Side-chain changes in an antibody against the propane 2-monooxygenase effector component

The antibody covered a patch of strands and loops, edged by a helix, on the effector component of propane 2-monooxygenase. This surface mixed aromatic and aliphatic side chains with glutamines, arginines and acidic residues. All structures and binding outcomes described here were predicted by computer, and none was measured.

Target sequence: MTSVGGLDSTYNFVGIVMARSAEGDAVADALRGKPGVEIIQQPAFWDIRAADKLEIDYDEVSEELGIDVDAYTIQHEMSTHYGRMVTTDDKLILFGDPIEAMNFLNGDT

Starting antibody variable domains: VH: EVQLVQSGAEVKKPGASVKVSCKASGYTFNLYGIHWVRQAPGQGLEWIGYILPFAGFATYRRKFQGRVTMTADTSTSTVYMELSSLRSEDTAVYYCARVSDDIPDLYYWGQGTLVTVSS VL: DVQVTQSPSSLSASVGDRVTITCRSSQSVQLRNGKNYLSWYLHKPGKAPQLLIYEASNRASGVPDRFSGSGSGTDFTLTISSLQPEDFATYYCQQDRQLPLTFGQGTKVEIK

Folding the sequences together gives this model.
């Protein structure tokens, strides 16, 4: 029960819009069921969201897809994202707070 | 219950603009994007584009690029589709639609808004 | 863009008849995961379209089991096993493999 009469209809989210490709489906499958992650399948794309931060672990996507995945694999199938994107050797992260993203890059988080 | 309620019929002259509203209720507005589809008299269904309300992100079919603008007002749970430089071939019923929680195609539809473009 | 073409454009049928409508896409709507991104809608004058079938063969919630979808790749079929009075309408296939979403030209099913 996510709303009644639309009273709680305004949220801020981070998220990623992935094509419905083998790669995009694998990203959605790797994230399905994770706490705080909402996955909305749309015609022709996935809309994947989280409230403050979204992390996509390349190894988890690779397990779903059956081949090695990196940030470029994910970005190639991405239409857009919302939030500050940071890519590392093992995961792609979307931050809602740009200060948190900066602190992460500087090693503070 | 999910509902999408659209604004009433419009009659416009060529060259004018029209702004159709789609008020959402029964769900958390920012969780779902809204697609727009139209049907001209005697024609099939035609997808126009979609908007993600919380992000203000919209994508339009190429033939409408430059003439259509989609916006959202989260305080009223309403999306808008504005079509400018109207022509007679823009006469159509315009629908807003969204997916359901578990069905990944356009399941919930507004009642439609007839836009008539005539001299 | 992916185009979808329906056949026939119209047909006449009686209550109880088996009705078959075909849809062909200009390129495959099947992905490597095996899913076929093709949907069927019913549309009556003065009403909003109604989703019947998604991912080629799955019935949407509330759709009677007389409606079934089949096919893969580029060739798809909607079957109504025993036509009911409320089934006289126009039917559209729609591909959702990629944007822009595209609909067939429609098949009008009329009472004989």
């Amino acid at each position: 029960m996510t709303s009644v009469g639309g009273l709680d209809s305004t949220y801020n989210f981070v998220g990623i819009v992935m094509a419905r490709s083998a790669e995009g489906d694998a990203v959605a499958d790797a994230l399905r069921g994770k706490p705080g992650v909402e996955i909305i399948q749309q015609p022709a794309f996935w809309d994947i969201r989280a409230a403050d931060k979204l992390e996509i672990d390349y190894d988890e996507v690779s397990e779903e897809l059956g081949i090695d995945v990196d940030a470029y694999t994910i970005q190639h199938e991405m239409s857009t994202h919302y939030g500050r994107m940071v890519t590392t050797d093992d995961k792609l992260i979307l931050f809602g707070d740009p200060i948190e993203a900066m602190n992460f890059l500087n090693g503070d988080t | 219950e999910v509902q999408l309620v659209q604004s009433g019929a419009e009659v416009k002259k060529p060259g004018a603009s029209v702004k159709v509203s789609c008020k959402a209720s029964g769900y958390t507005f920012n969780l779902y994007g809204i697609h727009w589809v139209r049907q001209a008299p005697g024609q099939g269904l035609e997808w126009i584009g979609y908007i993600l309300p919380f992000a203000g992100f919209a994508t339009y079919r190429r033939k409408f690029q430059g003439r259509v603008t989609m916006t959202a007002d989260t305080s009223t749970s309403t999306v808008y589709m504005e079509l400018s430089s109207l022509r007679s071939e823009d006469t159509a019923v315009y629908y807003c639609a969204r997916v359901s929680d578990d069905i990944p195609d356009l399941y919930y539809w507004g009642q439609g808004t007839l836009v008539t473009v005539s001299s | 863009d992916v185009q979808v073409t329906q056949s026939p454009s119209s047909l006449s049928a009686s209550v109880g008849d088996r009705v078959t409508i075909t849809c062909r896409s200009s390129q495959s709507v099947q992905l490597r995961n095996g899913k076929n991104y093709l949907s069927w809608y019913l549309h009556k004058p003065g009403k909003a379209p109604q989703l019947l079938i998604y991912e080629a063969s799955n019935r949407a919630s509330g759709v009677p089991d007389r409606f079934s979808g089949s096919g893969s790749g580029t060739d798809f079929t909607l079957t109504i096993s025993s036509l009911q009075p409320e089934d006289f309408a126009t039917y559209y296939c729609q591909q959702d493999r990629q944007l822009p979403l595209t609909f067939g030209q429609g098949t009008k099913v009329e009472i004989k």

The prefixes H: and L: mark the antibody's heavy and light chains, and unprefixed residues belong to the target. Numbering is sequential along each chain, and CDR denotes an antigen-binding loop. Each variant was made from, and compared with, the best design so far.

Variant 1. H:alanine 55 to phenylalanine enlarged a CDR-H2 residue that only grazed Tyr82. The change was predicted to be harmless but no help, and was not kept. The new ring packed against Tyr82 while H:Phe54 lost that contact, so one ring probably just stood in for the other.

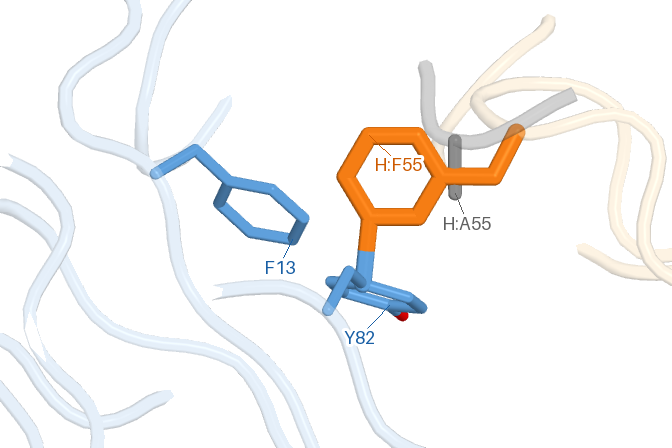
H:alanine 55 to phenylalanine near Phe13 and Tyr82, with the old side chain gray, the new one orange and target residues blue. Throughout, dashed lines are the polar contacts of just the one model drawn; some don't hold up in repeat predictions, and the text doesn't count them.

Variant 2. H:asparagine 30 to aspartate was paired with H:leucine 31 to alanine in CDR-H1. Both old residues hydrogen-bonded to Arg49 through their backbones, and the leucine also lay against Thr2 and Phe13. Computed binding stayed about level, and the pair was dropped. Both replacements merely brushed Arg49, with H:Ala31 also skimming Ile40. The contacts did not explain why these losses cost so little.

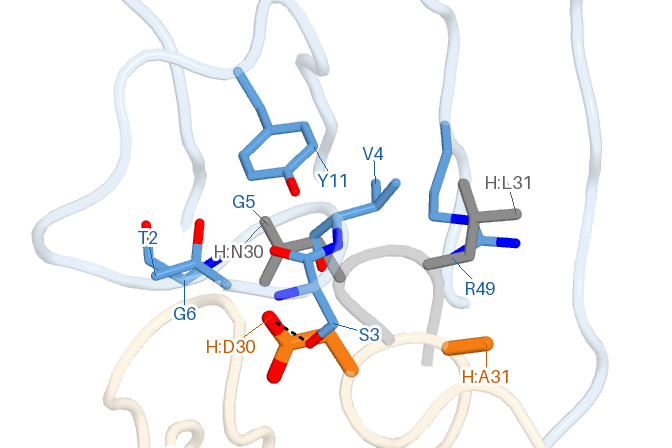
H:asparagine 30 to aspartate and H:leucine 31 to alanine, near Thr2, Tyr11 and Arg49.

Variant 3. H:glycine 33 to arginine put a long, charged side chain at a CDR-H1 position in faint contact with Gln42. It was predicted to weaken binding and was discarded. The antibody could no longer be placed reliably on the target, possibly because arginine had too little room.

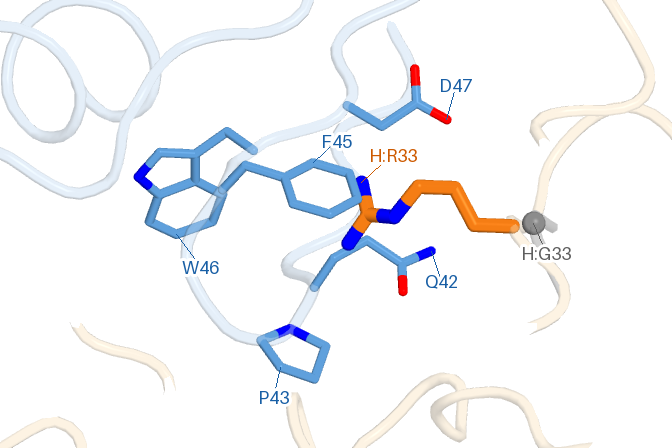
H:glycine 33 to arginine, laid onto the earlier pose near Gln42, Pro43 and Phe45.

Variant 4. H:phenylalanine 29 to tyrosine came with H:phenylalanine 54 to serine. The first ring had no lasting target contact, while the second rested on Arg49 and Tyr82. The variant was equivalent by the score and was set aside. H:Tyr29 remained out of contact, and H:Ser54 touched and hydrogen-bonded to Tyr82. The pose shifted, bringing H:Leu52 against Asp47 and breaking the backbone bond from H:Leu31 to Arg49. Gains and losses may have cancelled.

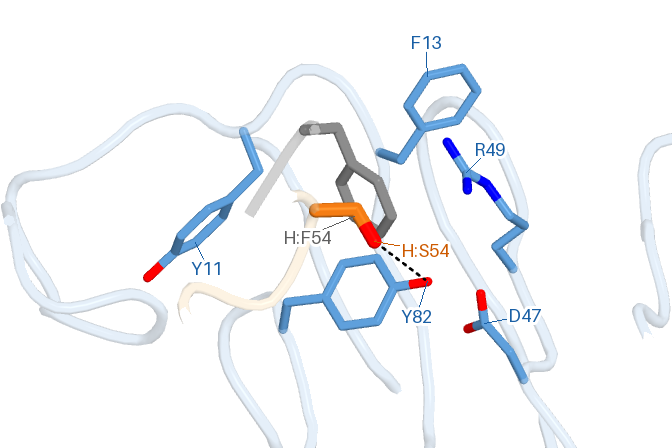
H:phenylalanine 54 to serine, near Asp47, Arg49 and Tyr82.

Variant 5. H:leucine 106 to glutamate and L:arginine 97 to glycine altered CDR-H3 and CDR-L3. The leucine had packed against Pro43, and the arginine had grazed Arg20 and Ala44. Computed binding went down, so neither was kept. No dependable pose emerged. A charge beside the nonpolar proline or a loop loosened by glycine could have been responsible.

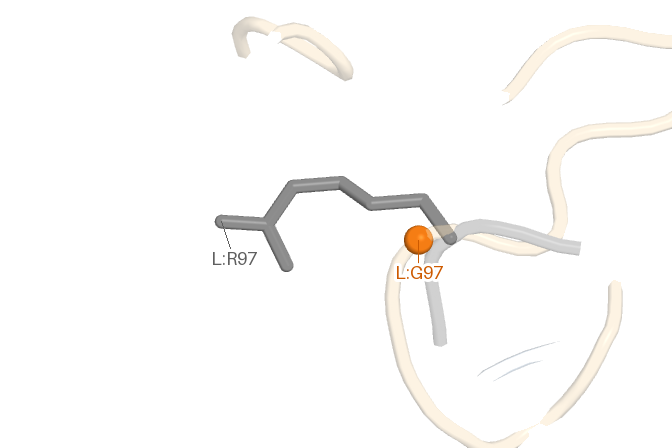
L:arginine 97 to glycine, with no target residue close enough to draw.

Variant 6. H:phenylalanine 54 to tryptophan was combined with L:leucine 101 to arginine. The phenylalanine had contacted Arg49 and Tyr82, and the CDR-L3 leucine Pro43. The pair was predicted to be very harmful and was rejected. The pose became uncertain. Burying arginine against Pro43 was a plausible cause, although the bulkier tryptophan could not be excluded.

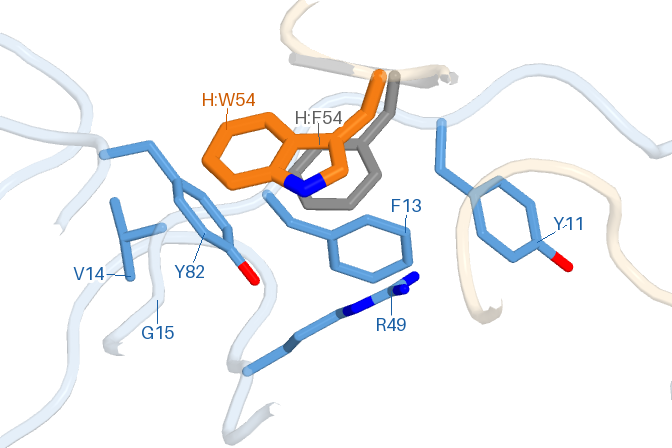
H:phenylalanine 54 to tryptophan, laid onto the earlier pose near Phe13, Arg49 and Tyr82.

Variant 7. H:phenylalanine 54 to asparagine, made alone, removed the ring lying on Arg49 and Tyr82. Computed binding hardly moved, and the starting design stayed in place. H:Asn54 hydrogen-bonded to Tyr82, while H:Tyr50 gained packing with Gln42 and L:Leu99 with Phe45. As with serine, a polar contact seemed able to substitute for the ring.

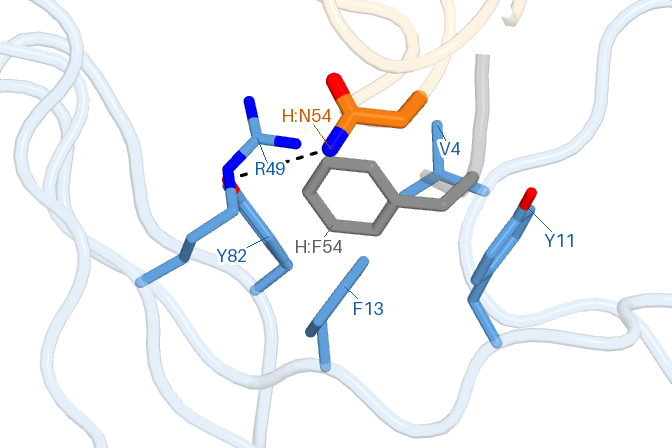
H:phenylalanine 54 to asparagine, near Phe13, Arg49 and Tyr82.

Variant 8. L:asparagine 33 to aspartate added a negative charge at a CDR-L1 position that had scarcely reached Asp25. It was predicted to strengthen binding greatly, and this became the best design so far. L:Asp33 formed a salt bridge with Arg20, and L:Tyr37 gained a hydrogen bond to the same arginine, although L:Glu55 lost its bond to Gln41. Because asparagine and aspartate have nearly the same shape, charge pairing was the likely source of the gain.

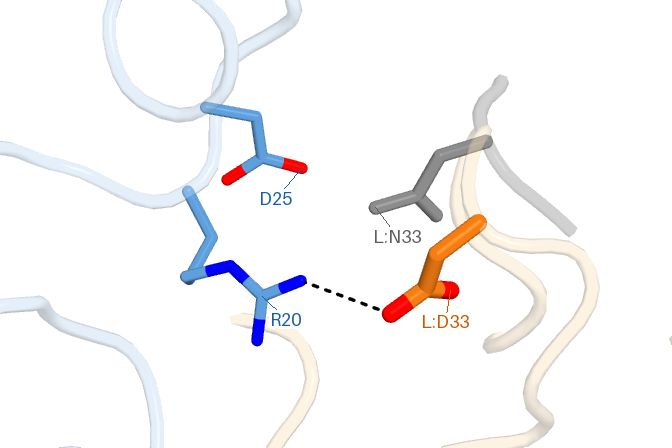
L:asparagine 33 to aspartate, near Arg20 and Asp25.

Variant 9. H:leucine 52 to tyrosine in CDR-H2 accompanied L:glutamate 55 to asparagine in CDR-L2. The leucine had lightly touched Val17 and Asp47, and the glutamate Gln41. The variant was inferior by the score and was dropped. H:Tyr52 packed against Arg49 and Tyr82 and hydrogen-bonded to Arg49, H:Tyr50 gained contacts with Gln42 and Asp47, and L:Asn55 made no stable contact. These contacts did not account for the decline, a reminder that a busier interface need not be a better one.

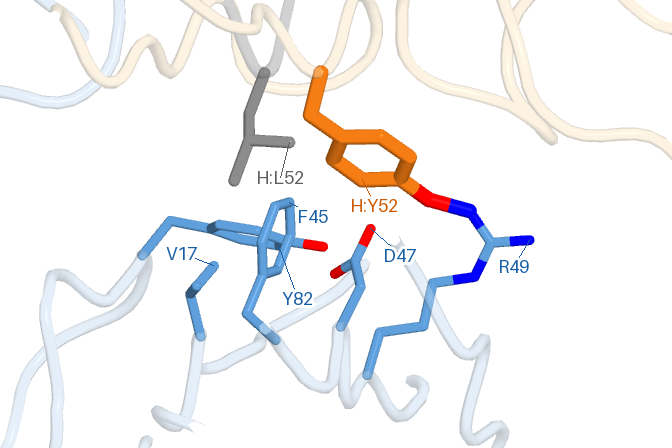
H:leucine 52 to tyrosine, near Val17, Asp47, Arg49 and Tyr82.

Variant 10. H:leucine 31 to lysine changed a CDR-H1 residue whose backbone bonded to Arg49. Computed binding went up, and the lysine was carried forward with L:Asp33. H:Lys31 kept the backbone bond, lay along Ile40 and formed a salt bridge with Glu38. Lysine probably suited this spot because its hydrocarbon stem can cover a nonpolar neighbor while its charged tip reaches an acid.

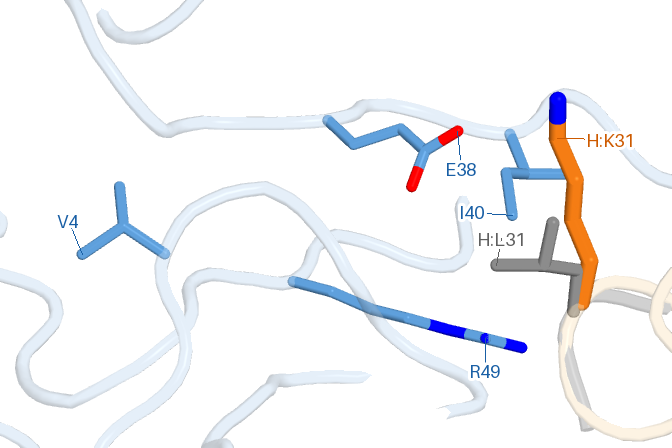
H:leucine 31 to lysine, near Glu38, Ile40 and Arg49.

Variant 11. H:tyrosine 32 to leucine was made with L:tyrosine 37 to threonine. The CDR-H1 tyrosine had rested on Ile40, while the CDR-L1 tyrosine had packed against Arg20 and hydrogen-bonded to it. The pair was predicted to weaken binding sharply and was discarded. H:Leu32 still met Ile40, but L:Thr37 lost hold of the target and the L:Asp33 salt bridge disappeared. Contacts with Ala22 and Ser79 also went, while others formed with Phe45 and the Arg20 backbone. The loosened grip on the Arg20 side chain was the likeliest cause, though neither change was tested alone.

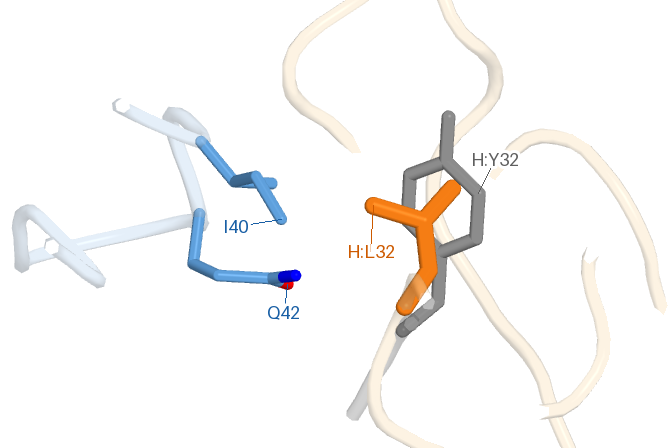
H:tyrosine 32 to leucine, near Ile40 and Gln42.

Variant 12. H:glycine 33 to alanine was joined by L:aspartate 96 to tyrosine. The glycine had grazed Gln42, and the CDR-L3 aspartate had packed against Pro43 and shared a backbone-to-backbone hydrogen bond with Ala44. Together the changes were predicted to be helpful, and both entered the best design so far. H:Ala33 brushed Gln42 and Phe45, L:Tyr96 kept the aspartate's contacts, and L:Arg32 lost a bond to the Ala22 backbone. The contacts offered no clear explanation. Alanine may have fitted a space too small for arginine, or removing a charge beside Pro43 may have helped.

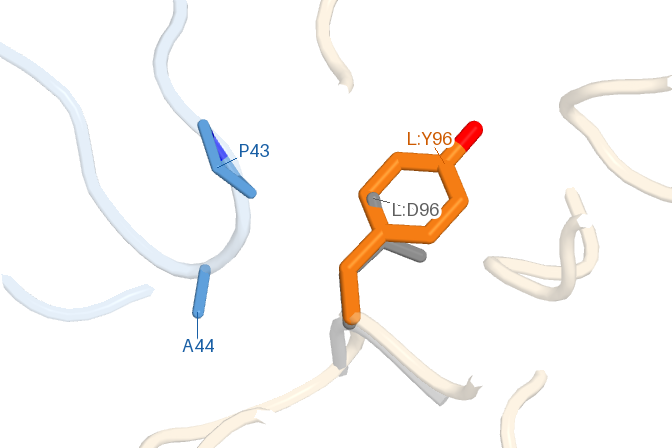
L:aspartate 96 to tyrosine, near Pro43 and Ala44.

Variant 13. H:valine 99 to leucine lengthened a CDR-H3 side chain that sat against Gln42 and Pro43. This was predicted to be harmful, so valine stayed. H:Leu99 held Gln42 but lost Pro43, suggesting that valine's compact shape mattered more than added hydrophobic bulk.

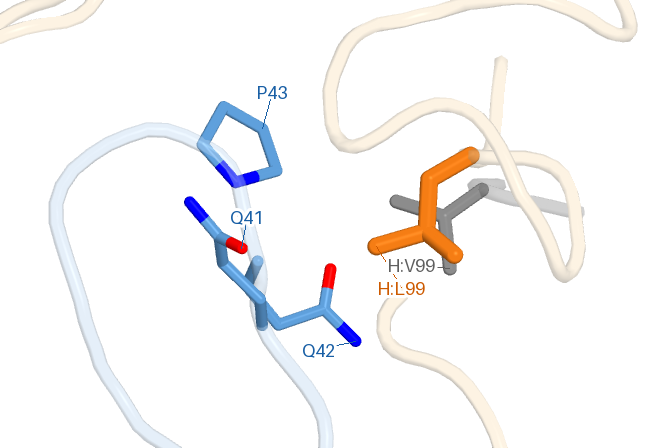
H:valine 99 to leucine, near Gln41, Gln42 and Pro43.

Variant 14. L:leucine 31 to threonine replaced a CDR-L1 residue that leaned on Arg20. The variant was comparable by the score and was not adopted. L:Thr31 hydrogen-bonded to Arg20, while L:Arg32 and L:Arg97 gained bonds to the backbones of Glu64 and Arg20, respectively. Polar contacts apparently made up for the lost packing and no more.

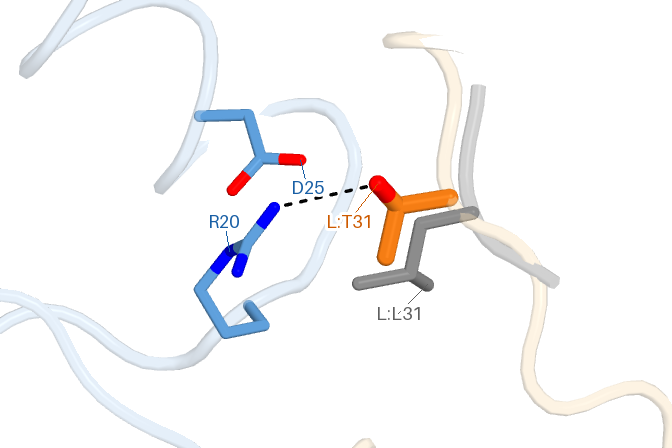
L:leucine 31 to threonine, near Arg20 and Asp25.

Variant 15. H:leucine 106 to aspartate was paired with L:arginine 97 to phenylalanine. By now the leucine only skimmed Pro43, as the arginine did Arg20 and Ala44. Computed binding fell, and both were left out. H:Asp106 had no lasting contact, and L:Phe97 remained marginal. H:His35 and H:Pro104 gained contacts with Gln42, but H:Val99 came off Pro43. Poorer cover of that proline may have mattered again, though the two changes could not be separated.

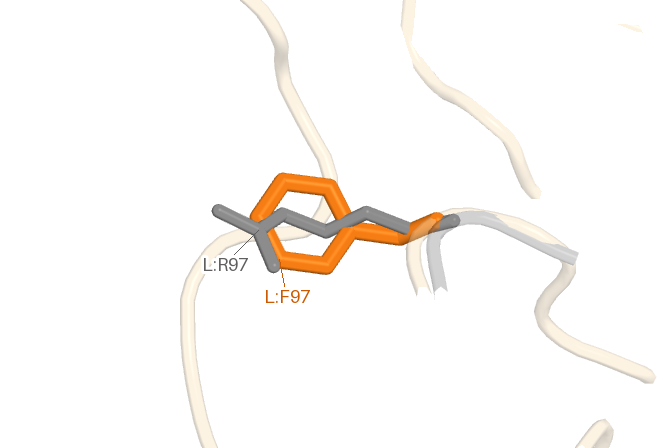
L:arginine 97 to phenylalanine, with no target residue close enough to draw.

The best design overall was variant 12, which carried H:Lys31, H:Ala33, L:Asp33 and L:Tyr96. It was far superior to the start by the score, and its interface was predicted with confidence.

Final sequence: VH: EVQLVQSGAEVKKPGASVKVSCKASGYTFNKYAIHWVRQAPGQGLEWIGYILPFAGFATYRRKFQGRVTMTADTSTSTVYMELSSLRSEDTAVYYCARVSDDIPDLYYWGQGTLVTVSS VL: DVQVTQSPSSLSASVGDRVTITCRSSQSVQLRDGKNYLSWYLHKPGKAPQLLIYEASNRASGVPDRFSGSGSGTDFTLTISSLQPEDFATYYCQQYRQLPLTFGQGTKVEIK

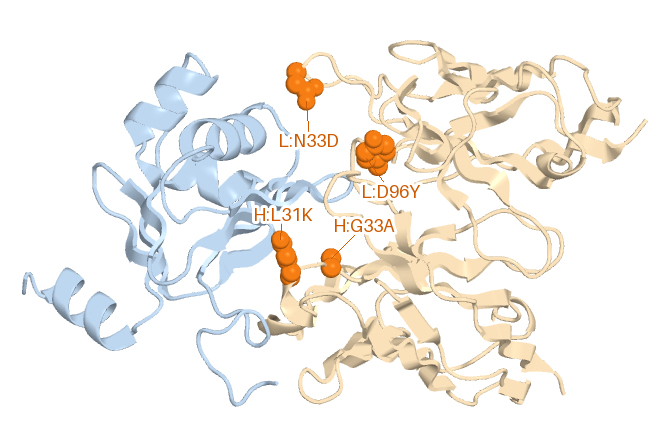
The whole final complex, with the target pale blue, the antibody pale orange and side chains that differ from the start as orange spheres.

The predictions favored complementary charges at two places on this target. The larger gain came at Arg20, met by an acid at L:33 and flanked by L:Tyr37 and L:Leu31. At Glu38 and Ile40, they favored lysine at H:31, beside H:Tyr32, with the CDR-H1 backbone bonding to Arg49.

They also favored close, uncharged packing from Gln42 to Phe45. H:Val99, H:His35, L:Tyr96 and L:Leu101 surrounded Pro43, while L:Leu99 covered Ala44 and H:Tyr50 covered Phe45. L:Tyr96 and H:Ala33 were supported only as a pair. The region around Tyr82 was more tolerant, accepting phenylalanine, serine or asparagine at H:54.

The predictions argued against arginine at H:33 and leucine at H:99. Less certainly, because these came in paired changes, they disfavored shortening L:Tyr37, placing tyrosine at H:52, and putting charges near Pro43 at H:106 or L:101.